Designing a minibinder against a DUF4406 domain-containing protein

The site on this DUF4406 domain-containing protein posed a problem of mixed chemistry. Leucine, isoleucine, valine and methionine side chains lay among charged residues and exposed backbone groups. A binder had to cover the nonpolar surface while leaving each polar group either a partner or access to water.

The target sequence: MIKLDPTKMYYLSHPCTSMGTMAENKNHEQECADDILGSQEGVSYRSRPWKNKIKLVRPLTLIPECMPGYEAMKRCMLILASCDAIVMCGDWKQSEGCKMELQAAKANGLEVLYYEQVVKD

The starting minibinder, 75 residues long: MKKGKKLTAKEVEIEKEILRYILDAAIEYQQDDDGDLSNLEDAIEDAKEDYPDYMENEELRNAVDAFEQYVKENQ

Modelled complex:
Amino acid sequence: MIKLDPTKMYYLSHPCTSMGTMAENKNHEQECADDILGSQEGVSYRSRPWKNKIKLVRPLTLIPECMPGYEAMKRCMLILASCDAIVMCGDWKQSEGCKMELQAAKANGLEVLYYEQVVKD
Amino acid sequence: MKKGKKLTAKEVEIEKEILRYILDAAIEYQQDDDGDLSNLEDAIEDAKEDYPDYMENEELRNAVDAFEQYVKENQ
């Protein structure tokens, strides 16, 4: 398991609509985030001060529901460029949005990680 | 002097730091049981007050506006 750095911001790339509804994908993204935090910080993650916690950016939960898909993607690309790493989650190989985010992350010099590398089992 | 509508490499770096400042408050609210939405509100207002010329960049301004809308949805 790769250990994450609490001084960095990790962008979670997860499909929006490619497999299931937006609501189902938001819930699965949250499950991925919870699994990562549980694996990285263990049972004490809730008691740590924020500066020592793993920082996961979850774009599906940060973008207003009323925003058009094109505008939402532009916002996600700008947010991604501000992060230190990307974590590919879910069935990302089937998502054009995730593939675009992966290419943008590489172009911006972000560390590339995969969900299975940062969770237990 | 008035500089804010063109983006040099240094200005791009400053835009990233503005967004990271806001993002830190947003994800604290999402991940920390003691997270406070008012810290995100304060971060957004600080960015607008301290970097008014950068708010002329449509993409940055629209990203900041999206965080304001996120705040409204969670109040």

All structures and binding effects described here were computed, and none was measured.

The starting binder met the target mainly through two helices. On helix 1, its Leu19, Leu23 and Ile27 lay against a stretch that included target Leu78, Ile79, Met9 and Val57, while its Arg20 and Gln31 hydrogen-bonded to the target backbone. On helix 4, binder Phe67 and Tyr70 rested against target Leu62. At each step, a script made one or more replacements in the best design so far, called the baseline.

Step 1. The R20V+L23T variant was predicted to bind the target far less tightly than the baseline and was dropped. Binder Arg20 had formed a salt bridge with target Asp84 and a hydrogen bond to the backbone of target Ser82, while binder Leu23 had nestled among target Met9, Val57 and Ile79. The variant could not be placed reliably. Valine lacks arginine's reach and charge, and threonine is smaller and more polar than leucine, so either could have been responsible.

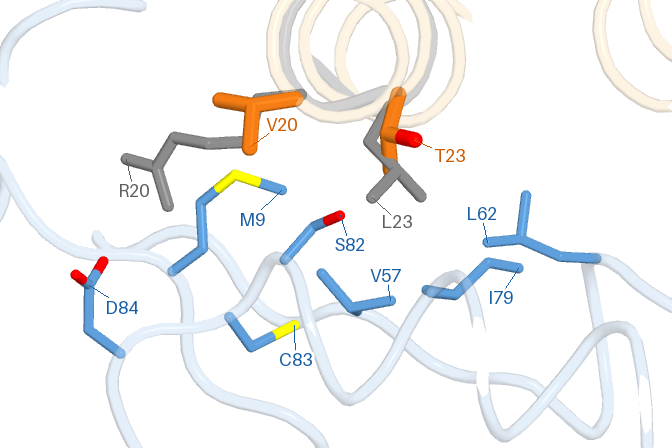
R20V+L23T near target Met9, Val57, Ile79, Ser82 and Asp84, with old side chains gray, new ones orange and target residues blue. Here and below, any dashes link polar atoms that lie close in one sampled model; the text follows the consensus of the predictions, so the two can differ.

Step 2. Where L60M+F67I was made, predicted affinity was essentially preserved, and the baseline stood. On binder helix 4, methionine at 60 only grazed target Leu78, as leucine had. Binder Phe67 had touched target Leu62, whereas isoleucine leaned on target Ile79, and binder Asn62 lost a backbone hydrogen bond to target Arg75. One nonpolar contact apparently substituted for another.

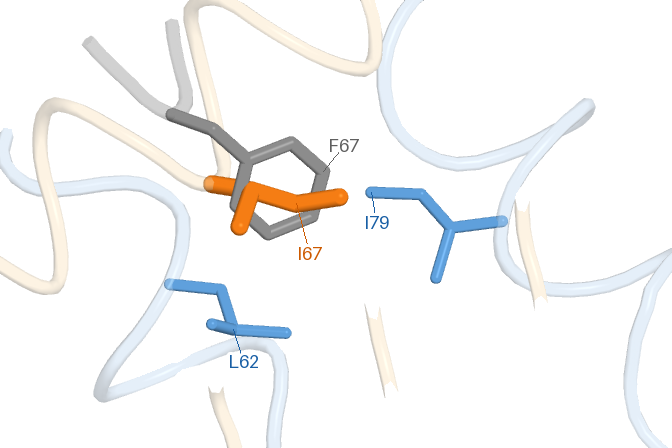
F67I beside target Leu62 and Ile79.

Step 3. E15Q+D32E yielded a tighter predicted binder, which became the baseline. Binder Glu15 had made no steady contact, but the neutral glutamine settled against target Leu78. In the loop after helix 1, binder Glu32 kept aspartate's salt bridge to target Lys53, lay along that lysine and target Trp50, and hydrogen-bonded to target Tyr45. Its extra methylene plausibly supplied the reach, though the gain could not be assigned to either replacement alone.

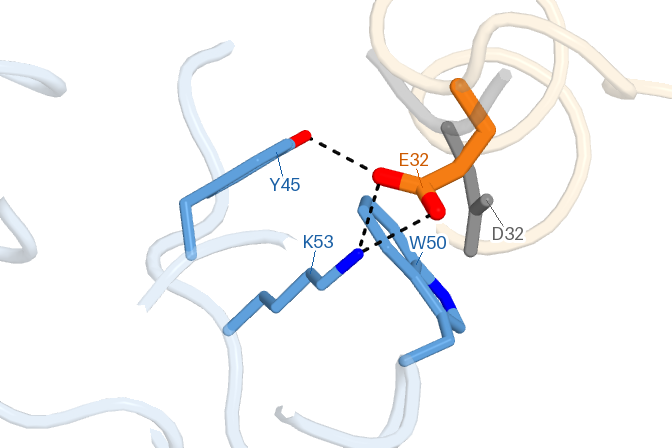
D32E with target Tyr45, Trp50 and Lys53.

Step 4. Swapped into the baseline, Q15W+E28F impaired modelled binding and was discarded. Tryptophan at binder position 15 only brushed target Leu78, where glutamine had sat firmly, and phenylalanine at 28 met target Trp50 just as glutamate had. Hydrogen bonds to target Tyr45 disappeared, while one to target Thr61 returned. The rings seemed to add bulk without finding new surface to cover.

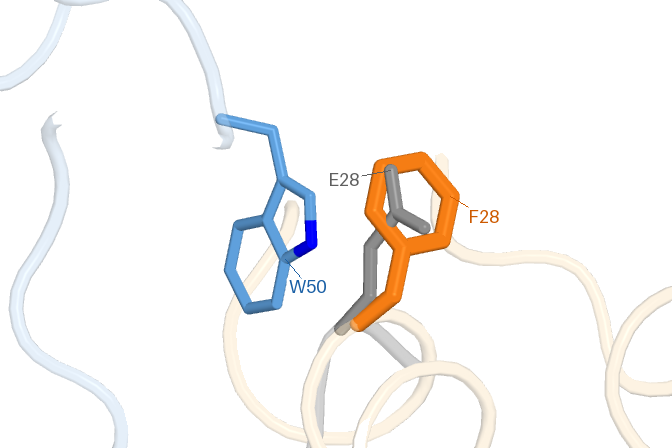
E28F next to target Trp50.

Step 5. The complex with the R20S+D33N variant was computed to be far weaker, so the baseline stayed. Binder Arg20 and Asp33 had formed salt bridges with target Asp84 and Arg46, respectively, which neither neutral replacement could do. No dependable binding arrangement emerged. As in step 1, shortening Arg20 accompanied a large loss, but again alongside another replacement.

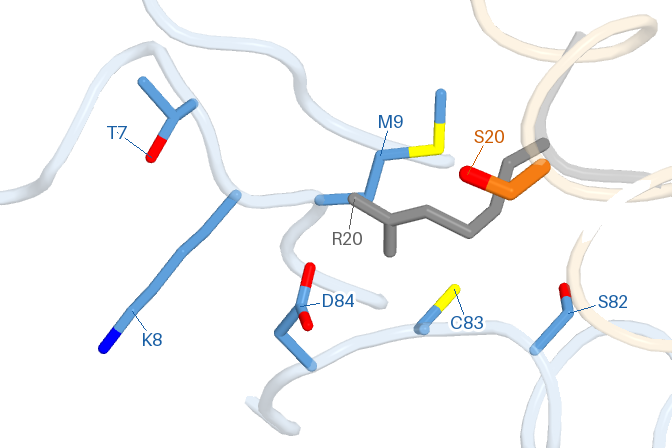
R20S, with the variant laid onto the earlier design's pose, near target Met9, Ser82 and Asp84.

Step 6. With Q30T+D33E, expected affinity held about level, and the pair was not adopted. Threonine at binder position 30 skimmed target Thr61 and Leu62, much as glutamine had. Glutamate at 33 gave up the salt bridge to target Arg46, and the hydrogen bonds to target Tyr45 also vanished. These polar links therefore looked dispensable, perhaps because water competed well for them.

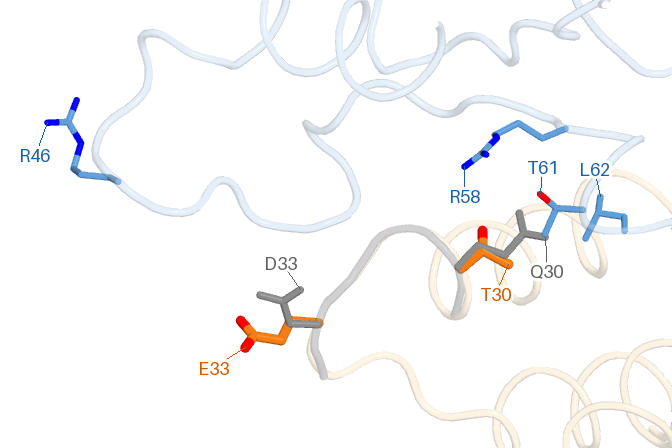
Q30T+D33E with target Arg46, Arg58, Thr61 and Leu62.

Step 7. L19D+L23F, applied to the baseline, gave a much looser predicted binder and was set aside. Binder Leu19 had covered target Leu78 and Ser82, one helical turn from where binder Leu23 met target Met9, Val57 and Ile79. The variant's position on the target was uncertain. Aspartate would be costly to bury against leucine, and phenylalanine may have been too bulky for its space.

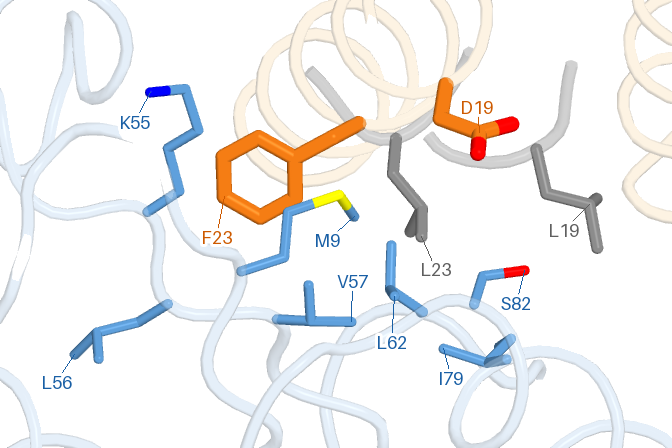
L19D+L23F among target Met9, Val57, Leu62, Ile79 and Ser82.

Step 8. Introducing L23E+F67V severely impaired predicted binding, and neither replacement was kept. No trustworthy complex was obtained. Glutamate would have brought a charge into the nonpolar surroundings of binder Leu23, and valine offered less surface than binder Phe67, which in this baseline touched target Leu62 and Ile79. Since position 67 had accepted isoleucine, the buried charge was the likelier cause.

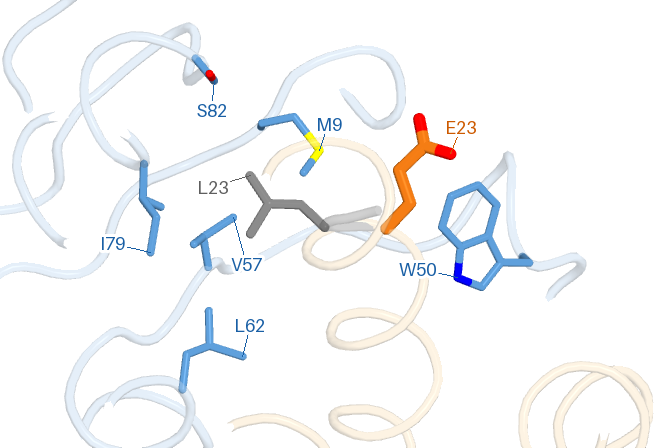
L23E facing target Met9, Val57, Leu62 and Ile79.

Step 9. The I27W+E32I variant was modelled as binding far less tightly than the baseline and was rejected. Binder Ile27 had fitted against target Trp50, Lys55, Leu56 and Val57, and binder Glu32 had paired with target Lys53. The new contacts could not be established. Tryptophan may have crowded the target chain, while isoleucine at 32 could not have kept the salt bridge.

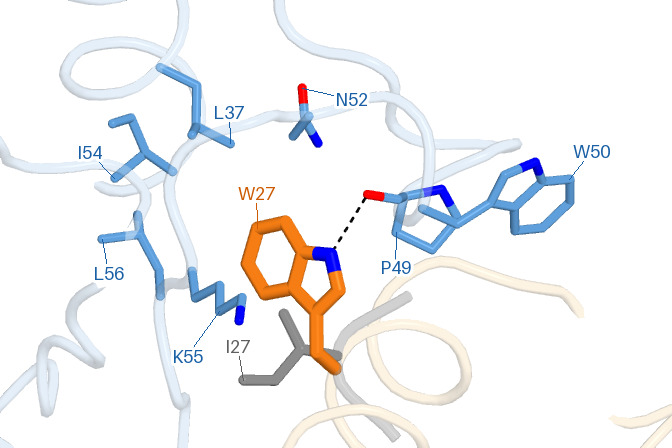
I27W near target Leu37, Trp50, Ile54, Lys55 and Leu56.

Step 10. Where D24E+E32D was made, computed affinity slipped, leaving the baseline in place. Binder Asp24 had touched and hydrogen-bonded to target Trp50, whereas glutamate lay against target Met9. Returning binder position 32 to aspartate kept the salt bridge to target Lys53 but lost target Tyr45 and Trp50. Binder Gln31 also left that tryptophan, so poorer coverage of its ring may have contributed.

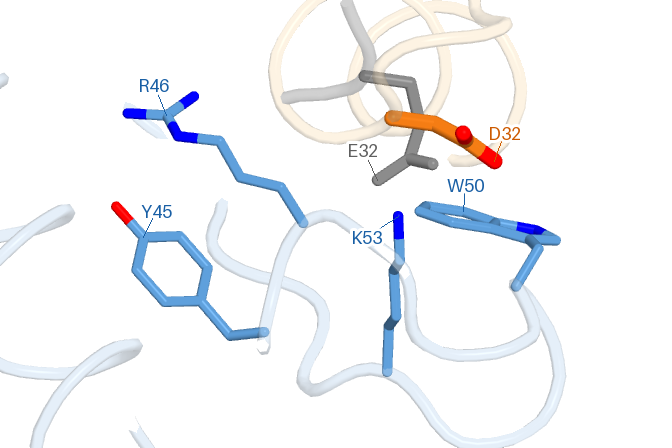
E32D with target Tyr45, Arg46, Trp50 and Lys53.

Step 11. A66L yielded a far tighter predicted binder and was carried into the new baseline. On binder helix 4, alanine had scarcely reached target Arg75, while leucine pressed against both that residue and target Met67. Binder Leu19 and Ala63 also gained contact with target Ile79, and binder Gln30 regained its hydrogen bond to target Thr61. Here the credit belonged to a single replacement, which probably filled space that a methyl group had left open.

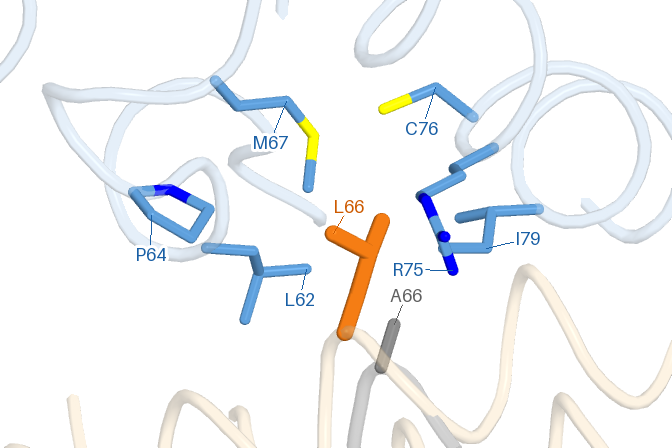
A66L among target Leu62, Pro64, Met67, Arg75 and Ile79.

Step 12. Swapped into the baseline, A26F+A63V boosted modelled binding, and both replacements were carried forward. Binder Ala26 had lacked a stable contact, but phenylalanine reached target Leu62. Valine at 63 kept alanine's contact with target Ile79 and added target Arg75 and Leu78. Meanwhile, binder Asp24 left target Trp50 for Met9 and a salt bridge with Lys55. Both larger side chains plausibly buried more nonpolar surface, although their shares were not separated.

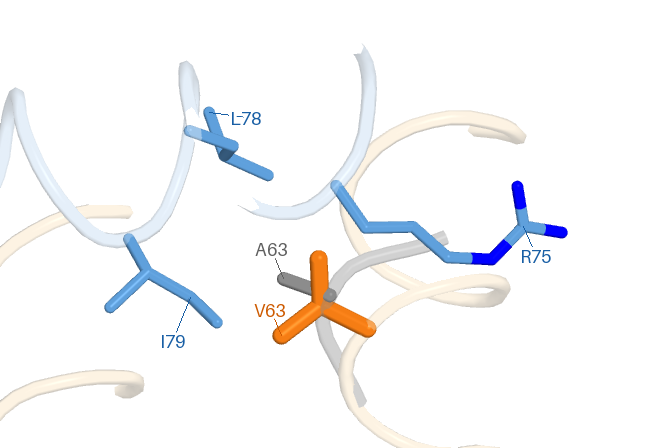
A63V against target Arg75, Leu78 and Ile79.

Step 13. The F26L+Y70Q variant was predicted to bind about as tightly as the baseline, which was retained. Both new binder side chains stayed against target Leu62, and glutamine at 70 added a hydrogen bond to the backbone of target Thr61. Aromatic rings thus appeared unnecessary at these positions, though small gains and losses could have cancelled.

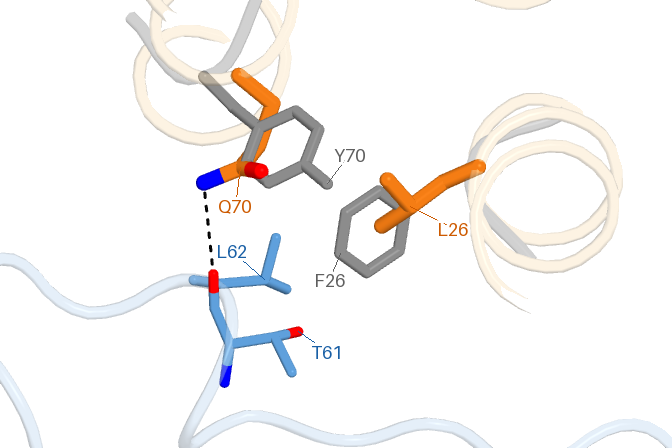
F26L+Y70Q beside target Thr61 and Leu62.

Step 14. With G4N+F67L, expected affinity was about the same, and the baseline did not change. Binder position 4, in a loop, made no lasting contact as either glycine or asparagine. Leucine at 67 took over phenylalanine's contact with target Leu62. As in step 2, a sizeable aliphatic side chain seemed to serve as well as the ring.

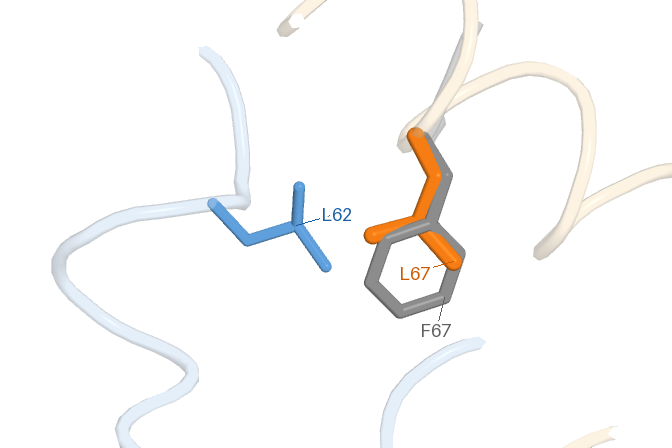
F67L next to target Leu62.

Step 15. I27Y, applied alone, yielded a far looser predicted binder and was dropped. Tyrosine kept isoleucine's contacts with target Lys55 and Leu56 and even hydrogen-bonded to the latter's backbone. Farther along helix 1, however, binder Lys16, Leu19 and Arg20 all lost their close fit against target Ser82. The larger ring may have levered the helix away, at a cost that a local hydrogen bond could not repay.

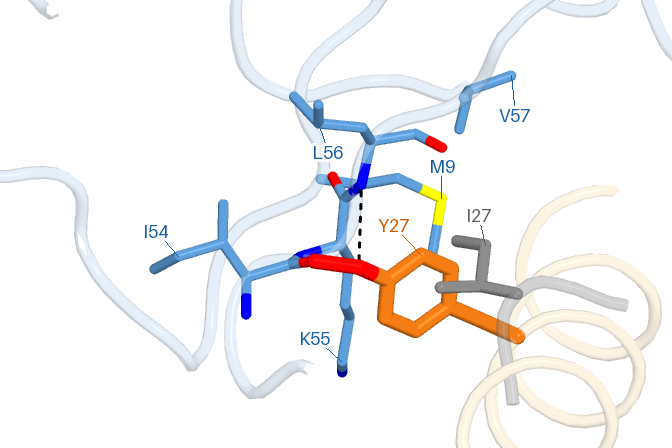
I27Y with target Met9, Ile54, Lys55, Leu56 and Val57.

Step 16. Introducing D24W+F26V did not appreciably alter computed binding, and the pair was left behind. Tryptophan at binder position 24 spread over target Met9, Trp50 and Lys55 but forfeited aspartate's salt bridge to that lysine. Valine at 26 hardly reached target Leu62, which binder Phe67 also released. Added burial in one place may have offset the losses.

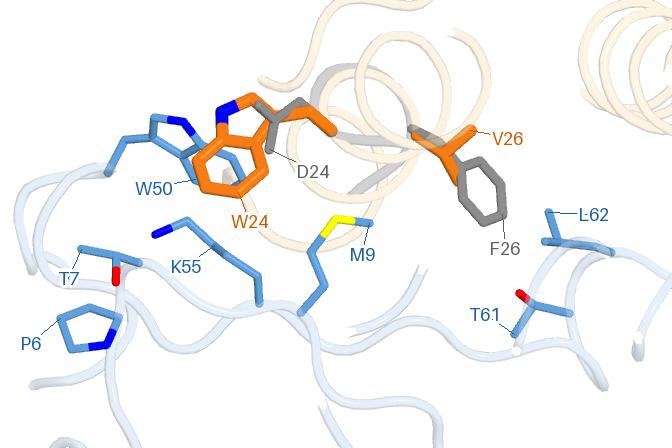
D24W+F26V near target Met9, Trp50, Lys55 and Leu62.

Step 17. The complex with the K16Y variant was predicted to be about as tight as before, so the baseline kept lysine. Tyrosine lay against target Ala81 and Ser82, as lysine had, suggesting that this contact needed no positive charge. Binder Arg20 lost its salt bridge to target Asp84, while binder Glu28 and Glu32 gained contact with target Trp50. That bridge was apparently either modest in value or compensated.

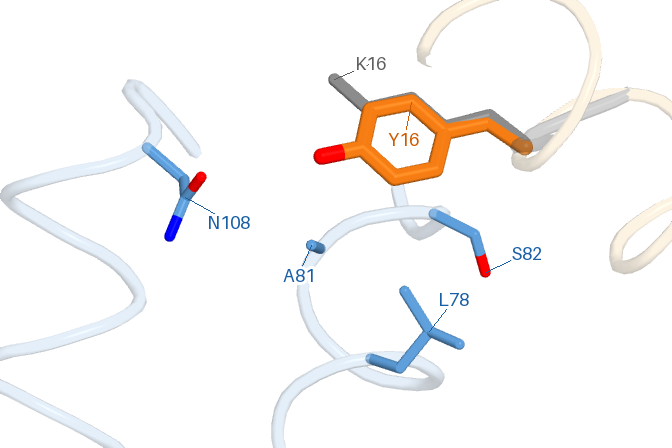
K16Y beside target Leu78, Ala81, Ser82 and Asn108.

Step 18. Where F26R+I27Q was made, predicted affinity fell steeply, and the variant was discarded. Arginine at binder position 26 traded phenylalanine's contact with target Leu62 for hydrogen bonds to target Thr61. Glutamine at 27 left target Lys55 and Leu56 and only grazed Lys53. The binder shifted, losing contacts with target Ser82 and Leu37. Polar side chains seemed poor substitutes for this nonpolar pair.

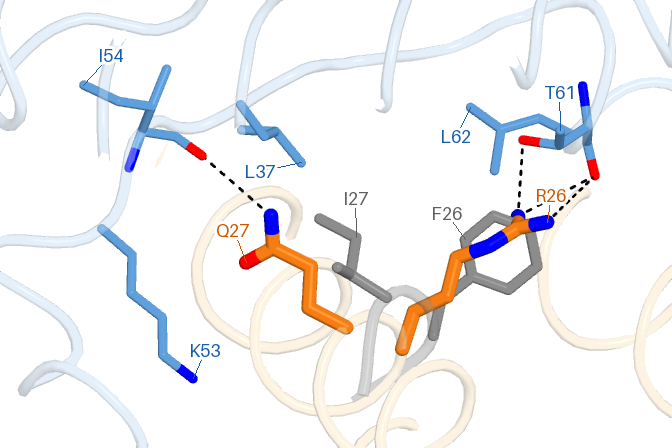
F26R+I27Q, with the old binder laid onto the new pose, near target Leu37, Lys53, Thr61 and Leu62.

The best design overall was the baseline set in step 12. It carried E15Q+A26F+D32E+A63V+A66L and was predicted to bind far more tightly than the starting design, through a confidently modelled interface.

Its sequence: MKKGKKLTAKEVEIQKEILRYILDAFIEYQQEDDGDLSNLEDAIEDAKEDYPDYMENEELRNVVDLFEQYVKENQ

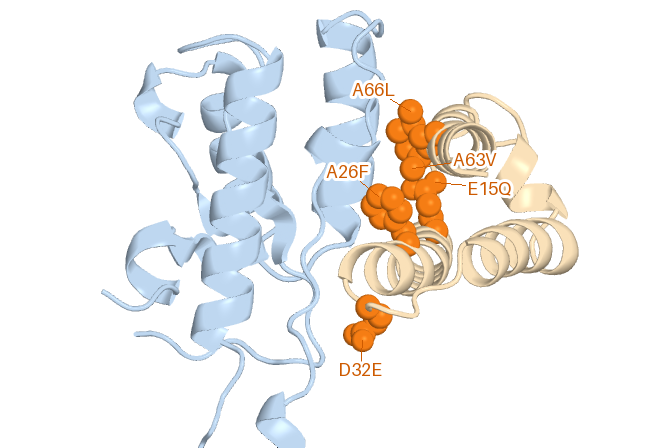
The whole final complex, with the target pale blue, the binder pale orange and the side chains that differ from the start as orange spheres.

The predictions favored a closely fitted nonpolar face spanning both helices. On helix 1, binder Leu19 covered target Leu78, binder Leu23 sat among target Met9, Val57 and Ile79, and binder Ile27 met target Lys55 and Leu56. On helix 4, leucine at 66 gave the clearest gain and finally lay against target Leu62, Ile63, Pro64 and Arg75. Valine at 63 and phenylalanine at 26 were favored as a pair.

Around that face, the favored design kept binder Arg20 beside target Ser82 and Asp84, and binder Gln31, never varied, bonded to the backbone of target Ile54 and Leu56. Binder Gln15 and Glu32 were favored together, although Glu32 had no steady contact in the final complex. Binder positions 16, 26, 67 and 70 each accepted some alternatives.

The predictions argued against aromatic bulk at binder position 27, with tyrosine giving direct evidence. Paired replacements also cautioned against shortening Arg20, enlarging Leu23, or putting polar or charged groups at 19, 23 or 27. Overall, they favored medium-sized aliphatic side chains at the center of the interface over new hydrogen bonds that disturbed the fit.